Mutating a nanobody against a bacterial GIY-YIG domain-containing protein

The starting design is a nanobody that sits against a loop, a strand and a nearby helix of its target, a bacterial GIY-YIG domain-containing protein.

Target sequence: MFYVYILKSKKDGLCYIGSTNDLKNRFKEHNNGSVFSTKARRPFELIYYEAYKSDHDARKREKNLKLRSKAFAQLKQRIYESLQ

Starting nanobody: EVQLVESGGGLVQAGGSLRLSCAASGRTSIIDSIGWFRQAPGKERTFVARIVWDSGKTYYADSVKGRFTISRDNAKNTVYLQMNSLKPEDTAIYYCAAVSKDRFGDKYGYWGQGTQVTVSS

Predicted starting complex, target first:
Amino acid sequence: MFYVYILKSKKDGLCYIGSTNDLKNRFKEHNNGSVFSTKARRPFELIYYEAYKSDHDARKREKNLKLRSKAFAQLKQRIYESLQ
Amino acid sequence: EVQLVESGGGLVQAGGSLRLSCAASGRTSIIDSIGWFRQAPGKERTFVARIVWDSGKTYYADSVKGRFTISRDNAKNTVYLQMNSLKPEDTAIYYCAAVSKDRFGDKYGYWGQGTQVTVSS
């Protein structure tokens, strides 16, 4: 399975969107400082994920959430409580 | 279109205080939050503080917690950074930046030009 996930930084309160085939391990990597792009924003909370059979479908969803403000805005309304 | 203008920077001795202002103009209804960042010479720009426009919720970098306070005046579309107990390592160019509600998600899409803060020992 391929996952699209959202982390919330406890430091700055903003989200990070990513994709992976190993969500447990990737979440640990973000929080132990192994990911350069997110190291300064630790610690993170995993607040949401979606699972896809297709890597292509997961990457398309990730791209849409990052690049299309409507897609991300609609998701934020759906997971409002998780973002608090 | 959002414009941000910083003011209030200057030279101050260690232990002193400064108050920075970030005035927002233009389509301010699209602002989700305002943050402050700083960049020391030869260093990467780093997060300082953030305030959510509607709720007033605040976030601080560990290095400034307890010394800096971010606040807002929604009537004036202005965000303030009160900096107390200043140290030489606080010396940097300070930038304000806005996260919009629109198409870039949780990214800072609008930046001011910066204001210099210099803390002498």
């Amino acid at each position: 399975m391929f996952y699209v996930y959202i982390l919330k930084s406890k430091k700055d309160g903003l989200c990070y969107i990513g994709s992976t085939n190993d969500l447990k391990n990737r979440f640990k990597e973000h929080n132990n400082g192994s990911v350069f792009s997110t190291k300064a924003r630790r610690p993170f909370e995993l607040i949401y994920y979606e699972a896809y059979k297709s890597d292509h479908d997961a990457r398309k969803r990730e791209k849409n959430l990052k690049l299309r403000s409507k897609a991300f805005a609609q998701l934020k309304q759906r997971i409002y409580e998780s973002l608090q | 279109e959002v414009q941000l203008v910083e003011s209030g920077g200057g030279l101050v001795q260690a232990g002193g205080s400064l108050r920075l202002s970030c005035a927002a103009s233009g389509r301010t209804s699209i602002i989700d939050s305002i943050g402050w960042f700083r960049q020391a010479p030869g260093k990467e720009r780093t997060f300082v503080a953030r305030i959510v426009w509607d709720s007033g919720k605040t976030y601080y970098a560990d290095s400034v917690k307890g010394r800096f306070t971010i606040s807002r005046d929604n009537a004036k579309n202005t965000v303030y950074l009160q900096m107390n107990s200043l140290k030489p390592e606080d010396t940097a160019i300070y930038y304000c930046a806005a996260v919009s509600k629109d198409r870039f998600g949780d990214k800072y899409g609008y930046w001011g030009q910066g204001t210099q803060v210099t803390v002498s020992s």

Numbering runs sequentially along each chain rather than following an antibody scheme, and residues belong to the nanobody unless marked as the target's. Framework F47 and CDR2 Y59 rest on the target loop around K11 and D12. R50, V99 and Y108 gather around target L14 on the strand, D106 reaches both strand and helix, and K57 lies near the like-charged target K8. All structures and outcomes here are computed predictions, untested by experiment.

Each trial mutates the baseline, meaning the best design so far.

1. Q: What does D106T in CDR3 do? A: Predicted affinity falls sharply. Aspartate touches target L14, C15 and F72, hydrogen-bonds to the backbone of that cysteine and forms a salt bridge with target K76. The threonine variant cannot be placed reliably, perhaps because it lacks the carboxylate.

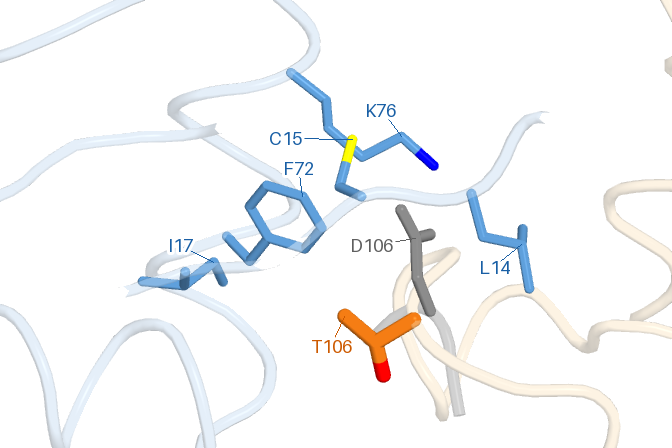
D106T near target L14, C15, F72 and K76, with the old side chain gray, the new one orange and target residues blue. Each close-up shows one of several predicted models, with close polar atoms joined by dashes; the description keeps to bonds found in a majority of the models.

2. Q: How does Y59E in CDR2 fare? A: The modelled interaction gets much weaker. Tyrosine lies against target K11, D12 and G13, whereas glutamate yields no dependable pose. A flexible acid probably cannot replace the ring's broad surface.

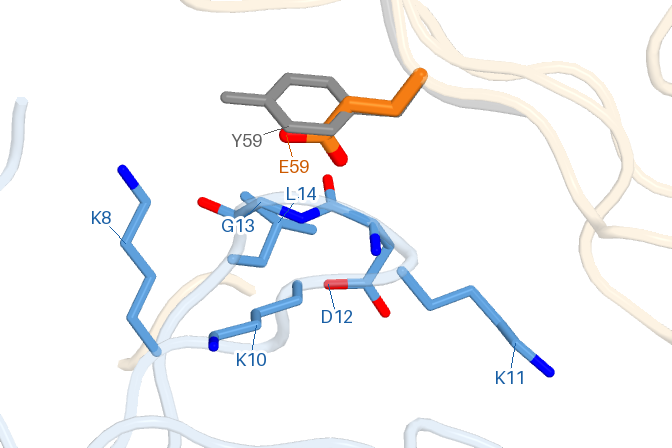
Y59E laid onto the earlier pose, beside target K11, D12 and G13.

3. Q: What about R50K/Y59K, both in CDR2? A: This is a far poorer predicted binder, with no settled position. R50 hydrogen-bonds to the backbone of target D12 and touches target L14. Lysine keeps its charge but lacks its flat guanidinium group. The Y59 ring also goes, so the effects cannot be separated.

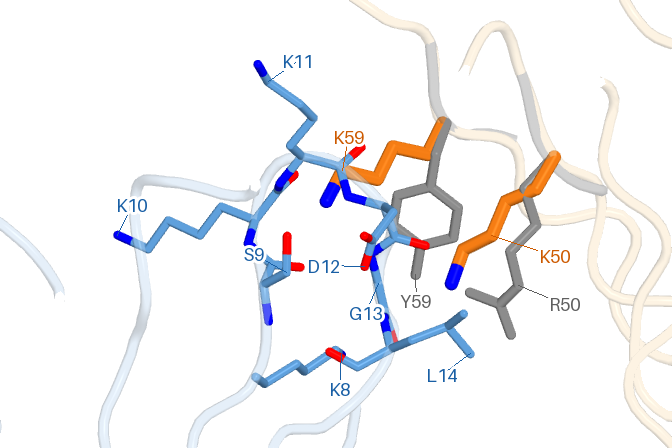
R50K/Y59K laid onto the earlier pose, near target K11, D12, G13 and L14.

4. Q: What happens with Y59H? A: Predicted affinity drops steeply, and the pose becomes uncertain. Histidine is aromatic but smaller and more polar than tyrosine, suggesting that a ring alone does not satisfy the target loop.

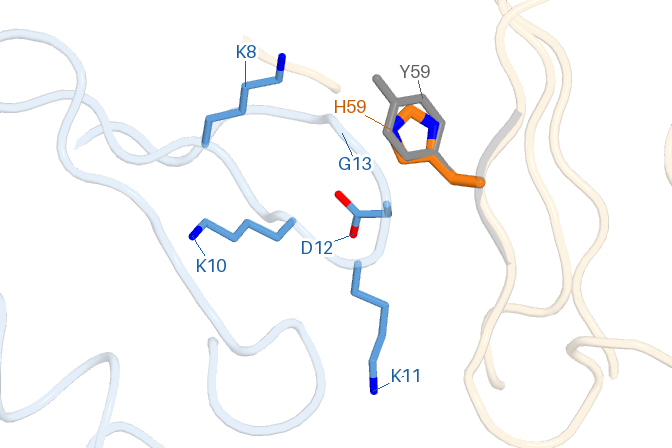
Y59H overlaid on the earlier pose, with target K11, D12 and G13.

5. Q: How does Y59A/G105S compare? A: The modelled interaction is much weaker, and no reliable complex emerges. Alanine removes the ring from the target loop, while serine restricts a flexible CDR3 position that only grazes target F72. Either mutation could contribute.

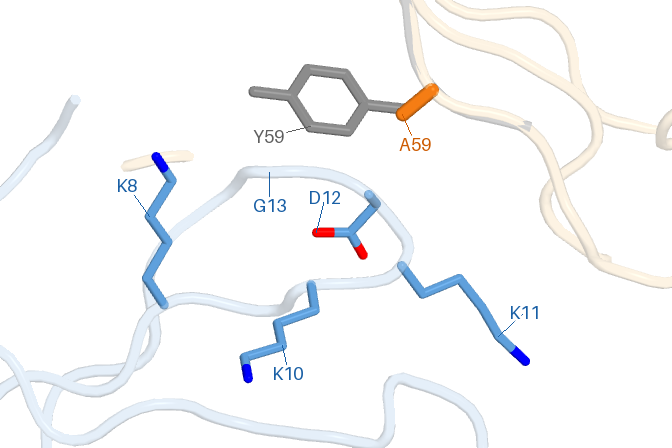
Y59A laid onto the earlier pose, beside target K11, D12 and G13.

6. Q: What follows from Y108L in CDR3? A: Predicted affinity falls a long way. Tyrosine rests on target L14, but the leucine variant has no clear placement. Although hydrophobic, leucine may lack the reach or flat face this contact needs.

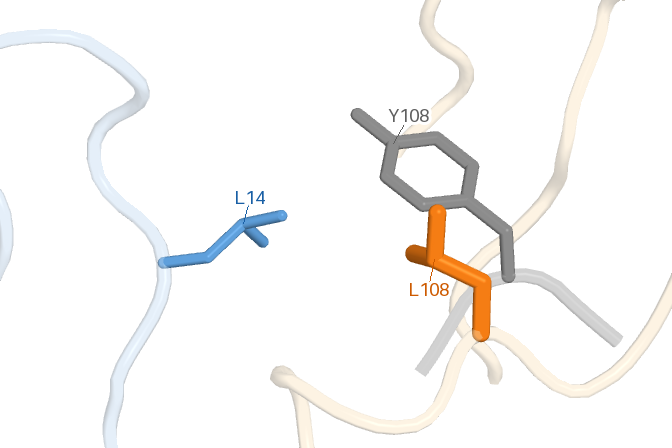
Y108L beside target L14.

7. Q: What does G105D do? A: Predicted affinity is about the same, so the baseline stays. The pose shifts, and position 105 brushes target L14 and C15 instead of target F72. F104 gains a backbone hydrogen bond with target C15 and packing against target C15 and I17, while D106 loses its bond to that cysteine. These changes may cancel.

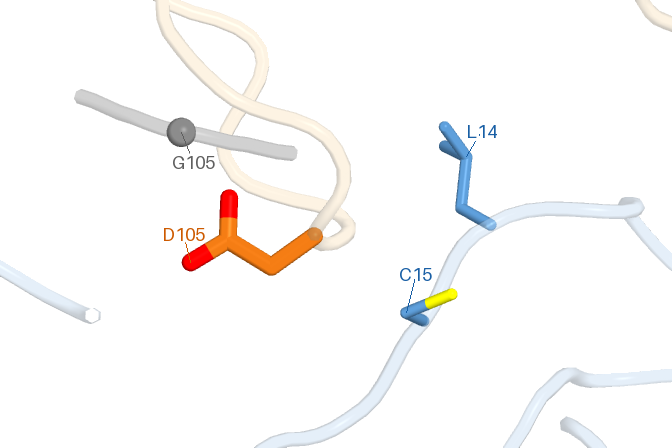
G105D near target L14 and C15, with the old binder laid onto the new pose.

8. Q: How does Y59T turn out? A: It makes a much poorer predicted binder, without a trustworthy pose. Threonine retains a hydroxyl but is probably too short to cover target K11, D12 and G13 as tyrosine does.

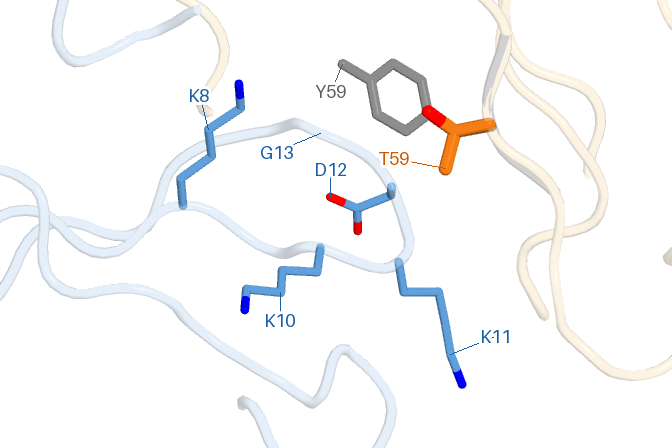
Y59T overlaid on the earlier pose, with target K11, D12 and G13.

9. Q: What is the effect of D106M? A: The modelled interaction weakens greatly, leaving the placement uncertain. Methionine offers hydrophobic surface but cannot form the salt bridge with target K76. Together with D106T, this suggests that the starting pose relies on aspartate's polar contacts.

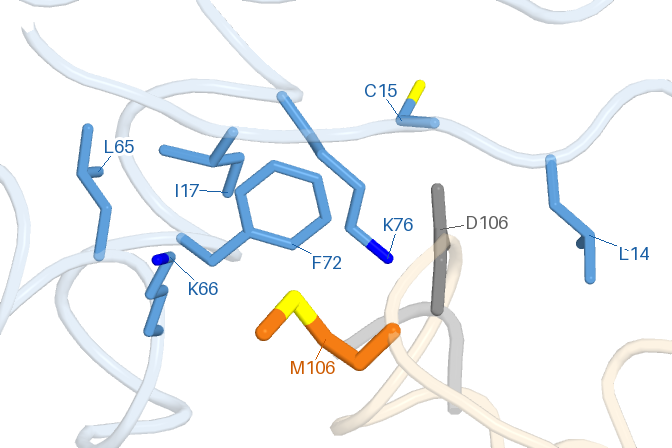
D106M among target L14, C15, F72 and K76.

10. Q: What about V99F in CDR3? A: Predicted affinity falls sharply. Valine touches target L14, while phenylalanine gives no convincing pose. The larger side chain may crowd a spot shared with R50 and Y108.

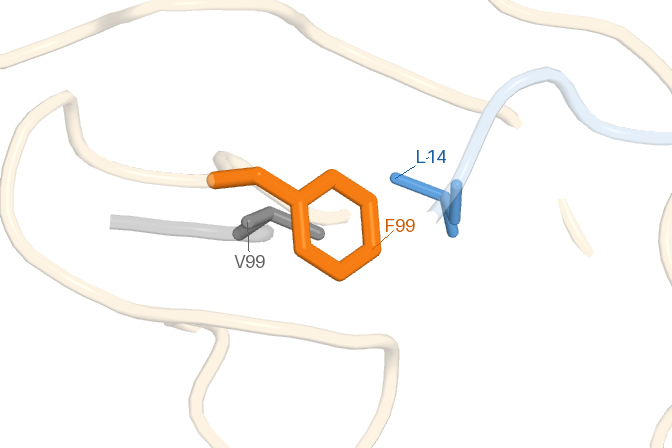
V99F next to target L14.

11. Q: How does W53L/D102S, spanning CDR2 and CDR3, fare? A: Predicted affinity rises, and both mutations enter the baseline. Before and after, position 53 has no lasting target contact and position 102 only skims target S69. Elsewhere, F104 gains packing against target I17 and F72, while D106 meets target R41 and loses its hydrogen bond to target C15. The benefit looks indirect, and neither mutation can be credited alone.

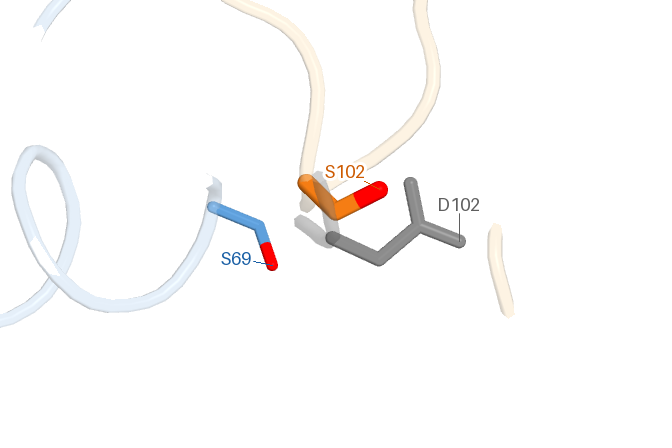
D102S near target S69.

12. Q: What does G105P do? A: The modelled interaction gets stronger, and proline is carried forward. Glycine only brushes target L14 and C15, whereas proline packs against target C15 and F72 and makes a backbone hydrogen bond with that cysteine. R50 gains a bond to the backbone of target G13, V99 meets target L14 and F104 reaches target I6, although D106 loses its packing and salt bridge with target R41. Proline's rigidity plausibly holds CDR3 against the strand.

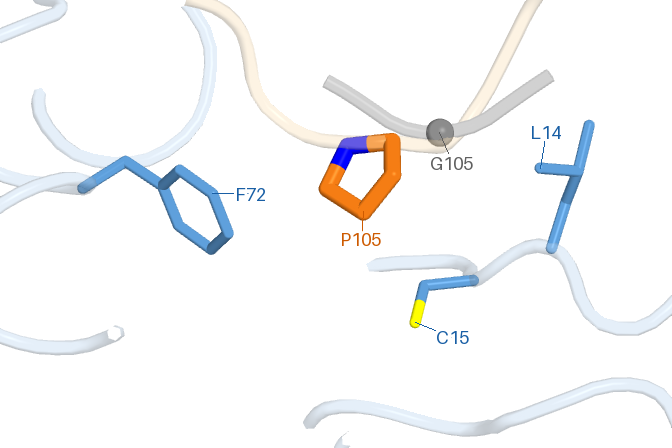
G105P beside target L14, C15 and F72.

13. Q: What happens with P105Y? A: The variant is a far poorer predicted binder. Tyrosine only grazes target L14 and C15, without proline's backbone bond. The R50 bond to target G13, F104 packing against target Y16 and a D106 salt bridge with target K66 also disappear, suggesting that proline supports contacts beyond its own.

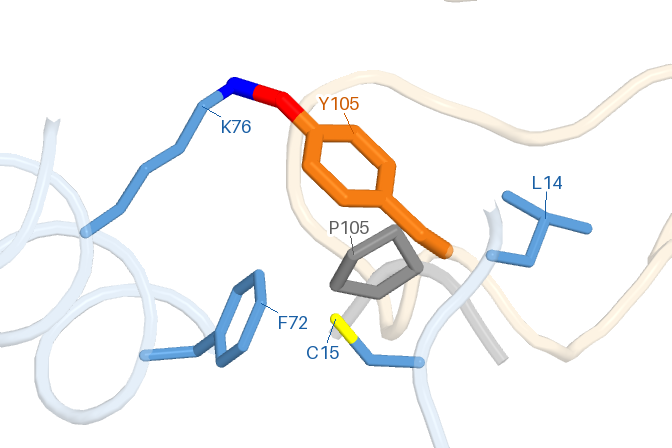
P105Y near target L14, C15, F72 and K76.

14. Q: And P105F? A: Predicted affinity drops heavily. Phenylalanine packs against target C15 and I17, but the backbone bond is gone and F104 loses target Y16, I17 and K66. Extra bulk apparently cannot substitute for proline's backbone shape.

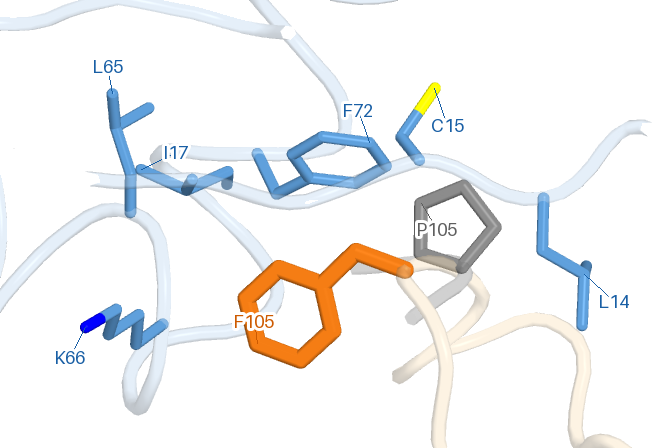
P105F among target C15, I17, K66 and F72.

15. Q: How does S102Y compare? A: It is a better predicted binder and becomes the baseline. Tyrosine, like serine, makes only glancing contact with target S69, and D106 loses its salt bridge with target K66. The contacts do not explain the gain.

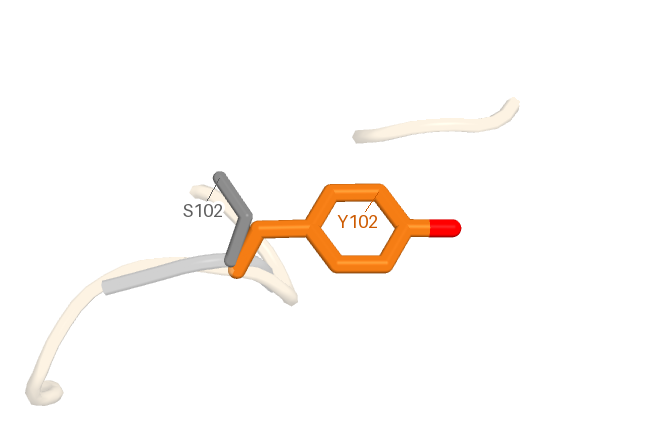
S102Y, with no target residue close enough to draw.

16. Q: What comes of S33A/S100D, in CDR1 and CDR3? A: The modelled interaction gets much weaker. Neither position touches the target consistently, before or after. D32 gains a salt bridge with target K76 and K57 meets target Q84, but target D12 loses its hydrogen bond from R50 and its packing with Y59. Those losses may dominate, though the responsible mutation is unknown.

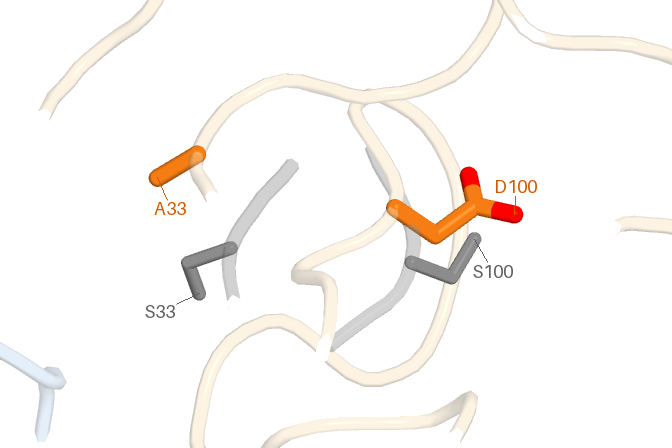
S33A/S100D, with no target residue near enough to show.

17. Q: What does F104H in CDR3 do? A: Predicted affinity falls steeply. Phenylalanine nestles among target I6, C15, Y16, I17, K66 and F72, whereas histidine only touches target K66 and bonds to its backbone. The pose shifts and P105 loses target C15, despite new hydrogen bonds from Y102 to target S69 and D106 to target C15. This largely nonpolar patch probably suits a polar ring poorly.

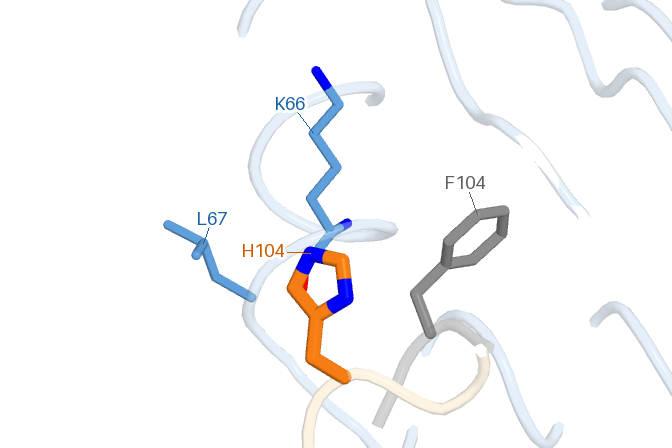
F104H near target K66 and L67, with the old binder laid onto the new pose.

18. Q: How does R103Y/Y108F in CDR3 fare? A: It gives a much poorer predicted binder. Position 103 trades faint contact with target K66, L67 and F72 for faint contact with target S69, while F108 still rests on target L14. D106 gains contacts with target L14 and C15, but F104 loses target I6 and C15, and R50 loses its bond to target G13. CDR3 seems to rearrange, and either mutation could be responsible.

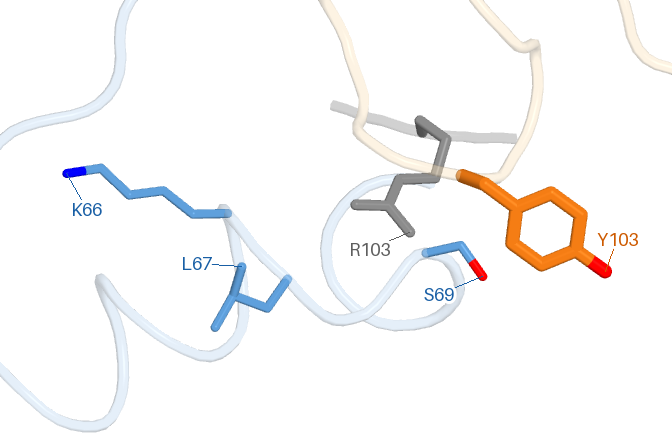
R103Y near target K66, L67 and S69.

19. Q: What is the effect of F104I? A: The modelled interaction becomes far weaker. Phenylalanine's broad packing shrinks to a light touch on target K66, and P105 loses its backbone bond with target C15. Alongside F104H, this suggests that the patch needs a side chain both large and nonpolar.

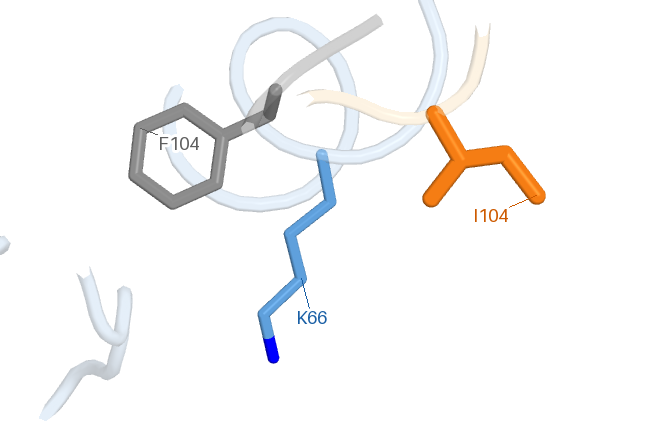
F104I beside target K66, with the old binder laid onto the new pose.

The best design overall carries W53L/D102Y/G105P. It is a far better predicted binder than the start, with a confidently modelled interface.

Final nanobody: EVQLVESGGGLVQAGGSLRLSCAASGRTSIIDSIGWFRQAPGKERTFVARIVLDSGKTYYADSVKGRFTISRDNAKNTVYLQMNSLKPEDTAIYYCAAVSKYRFPDKYGYWGQGTQVTVSS

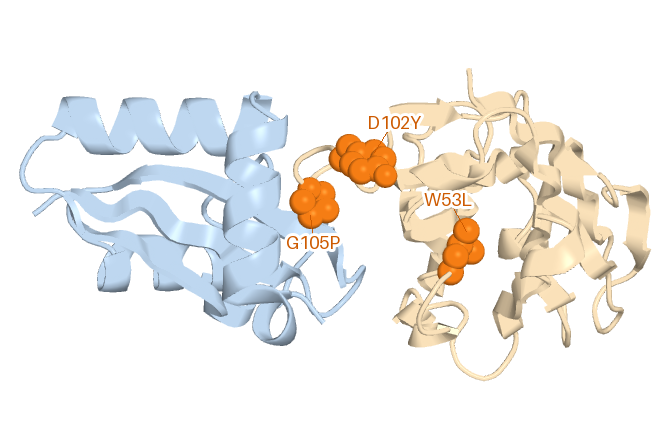
The whole final complex, with the target pale blue, the binder pale orange and side chains that differ from the start as orange spheres.

The predictions favor a binder that covers the target's nonpolar strand and helix surface with a large hydrophobic ring, as F104 does. Beside it, they favor rigid proline at 105, whose backbone pairs with target C15. Tyrosine at 102 is preferred to serine for unclear reasons, and the contribution of L53 is never isolated.

At the target loop, the favored arrangement keeps the broad ring of Y59 alongside F47, with R50 donating hydrogen bonds to the backbone of target D12 and G13. Compact V99 and aromatic Y108 cover target L14. Aspartate at 106 matters in the starting pose, although it is not among the final interface's main contacts.

The predictions disfavor smaller or charged replacements at 59, phenylalanine at 99, histidine or isoleucine at 104, aromatic replacements for P105, and leucine at 108. They also suggest that a new salt bridge or hydrogen bond is a poor trade when it costs the hold on the target loop or the packing around F104.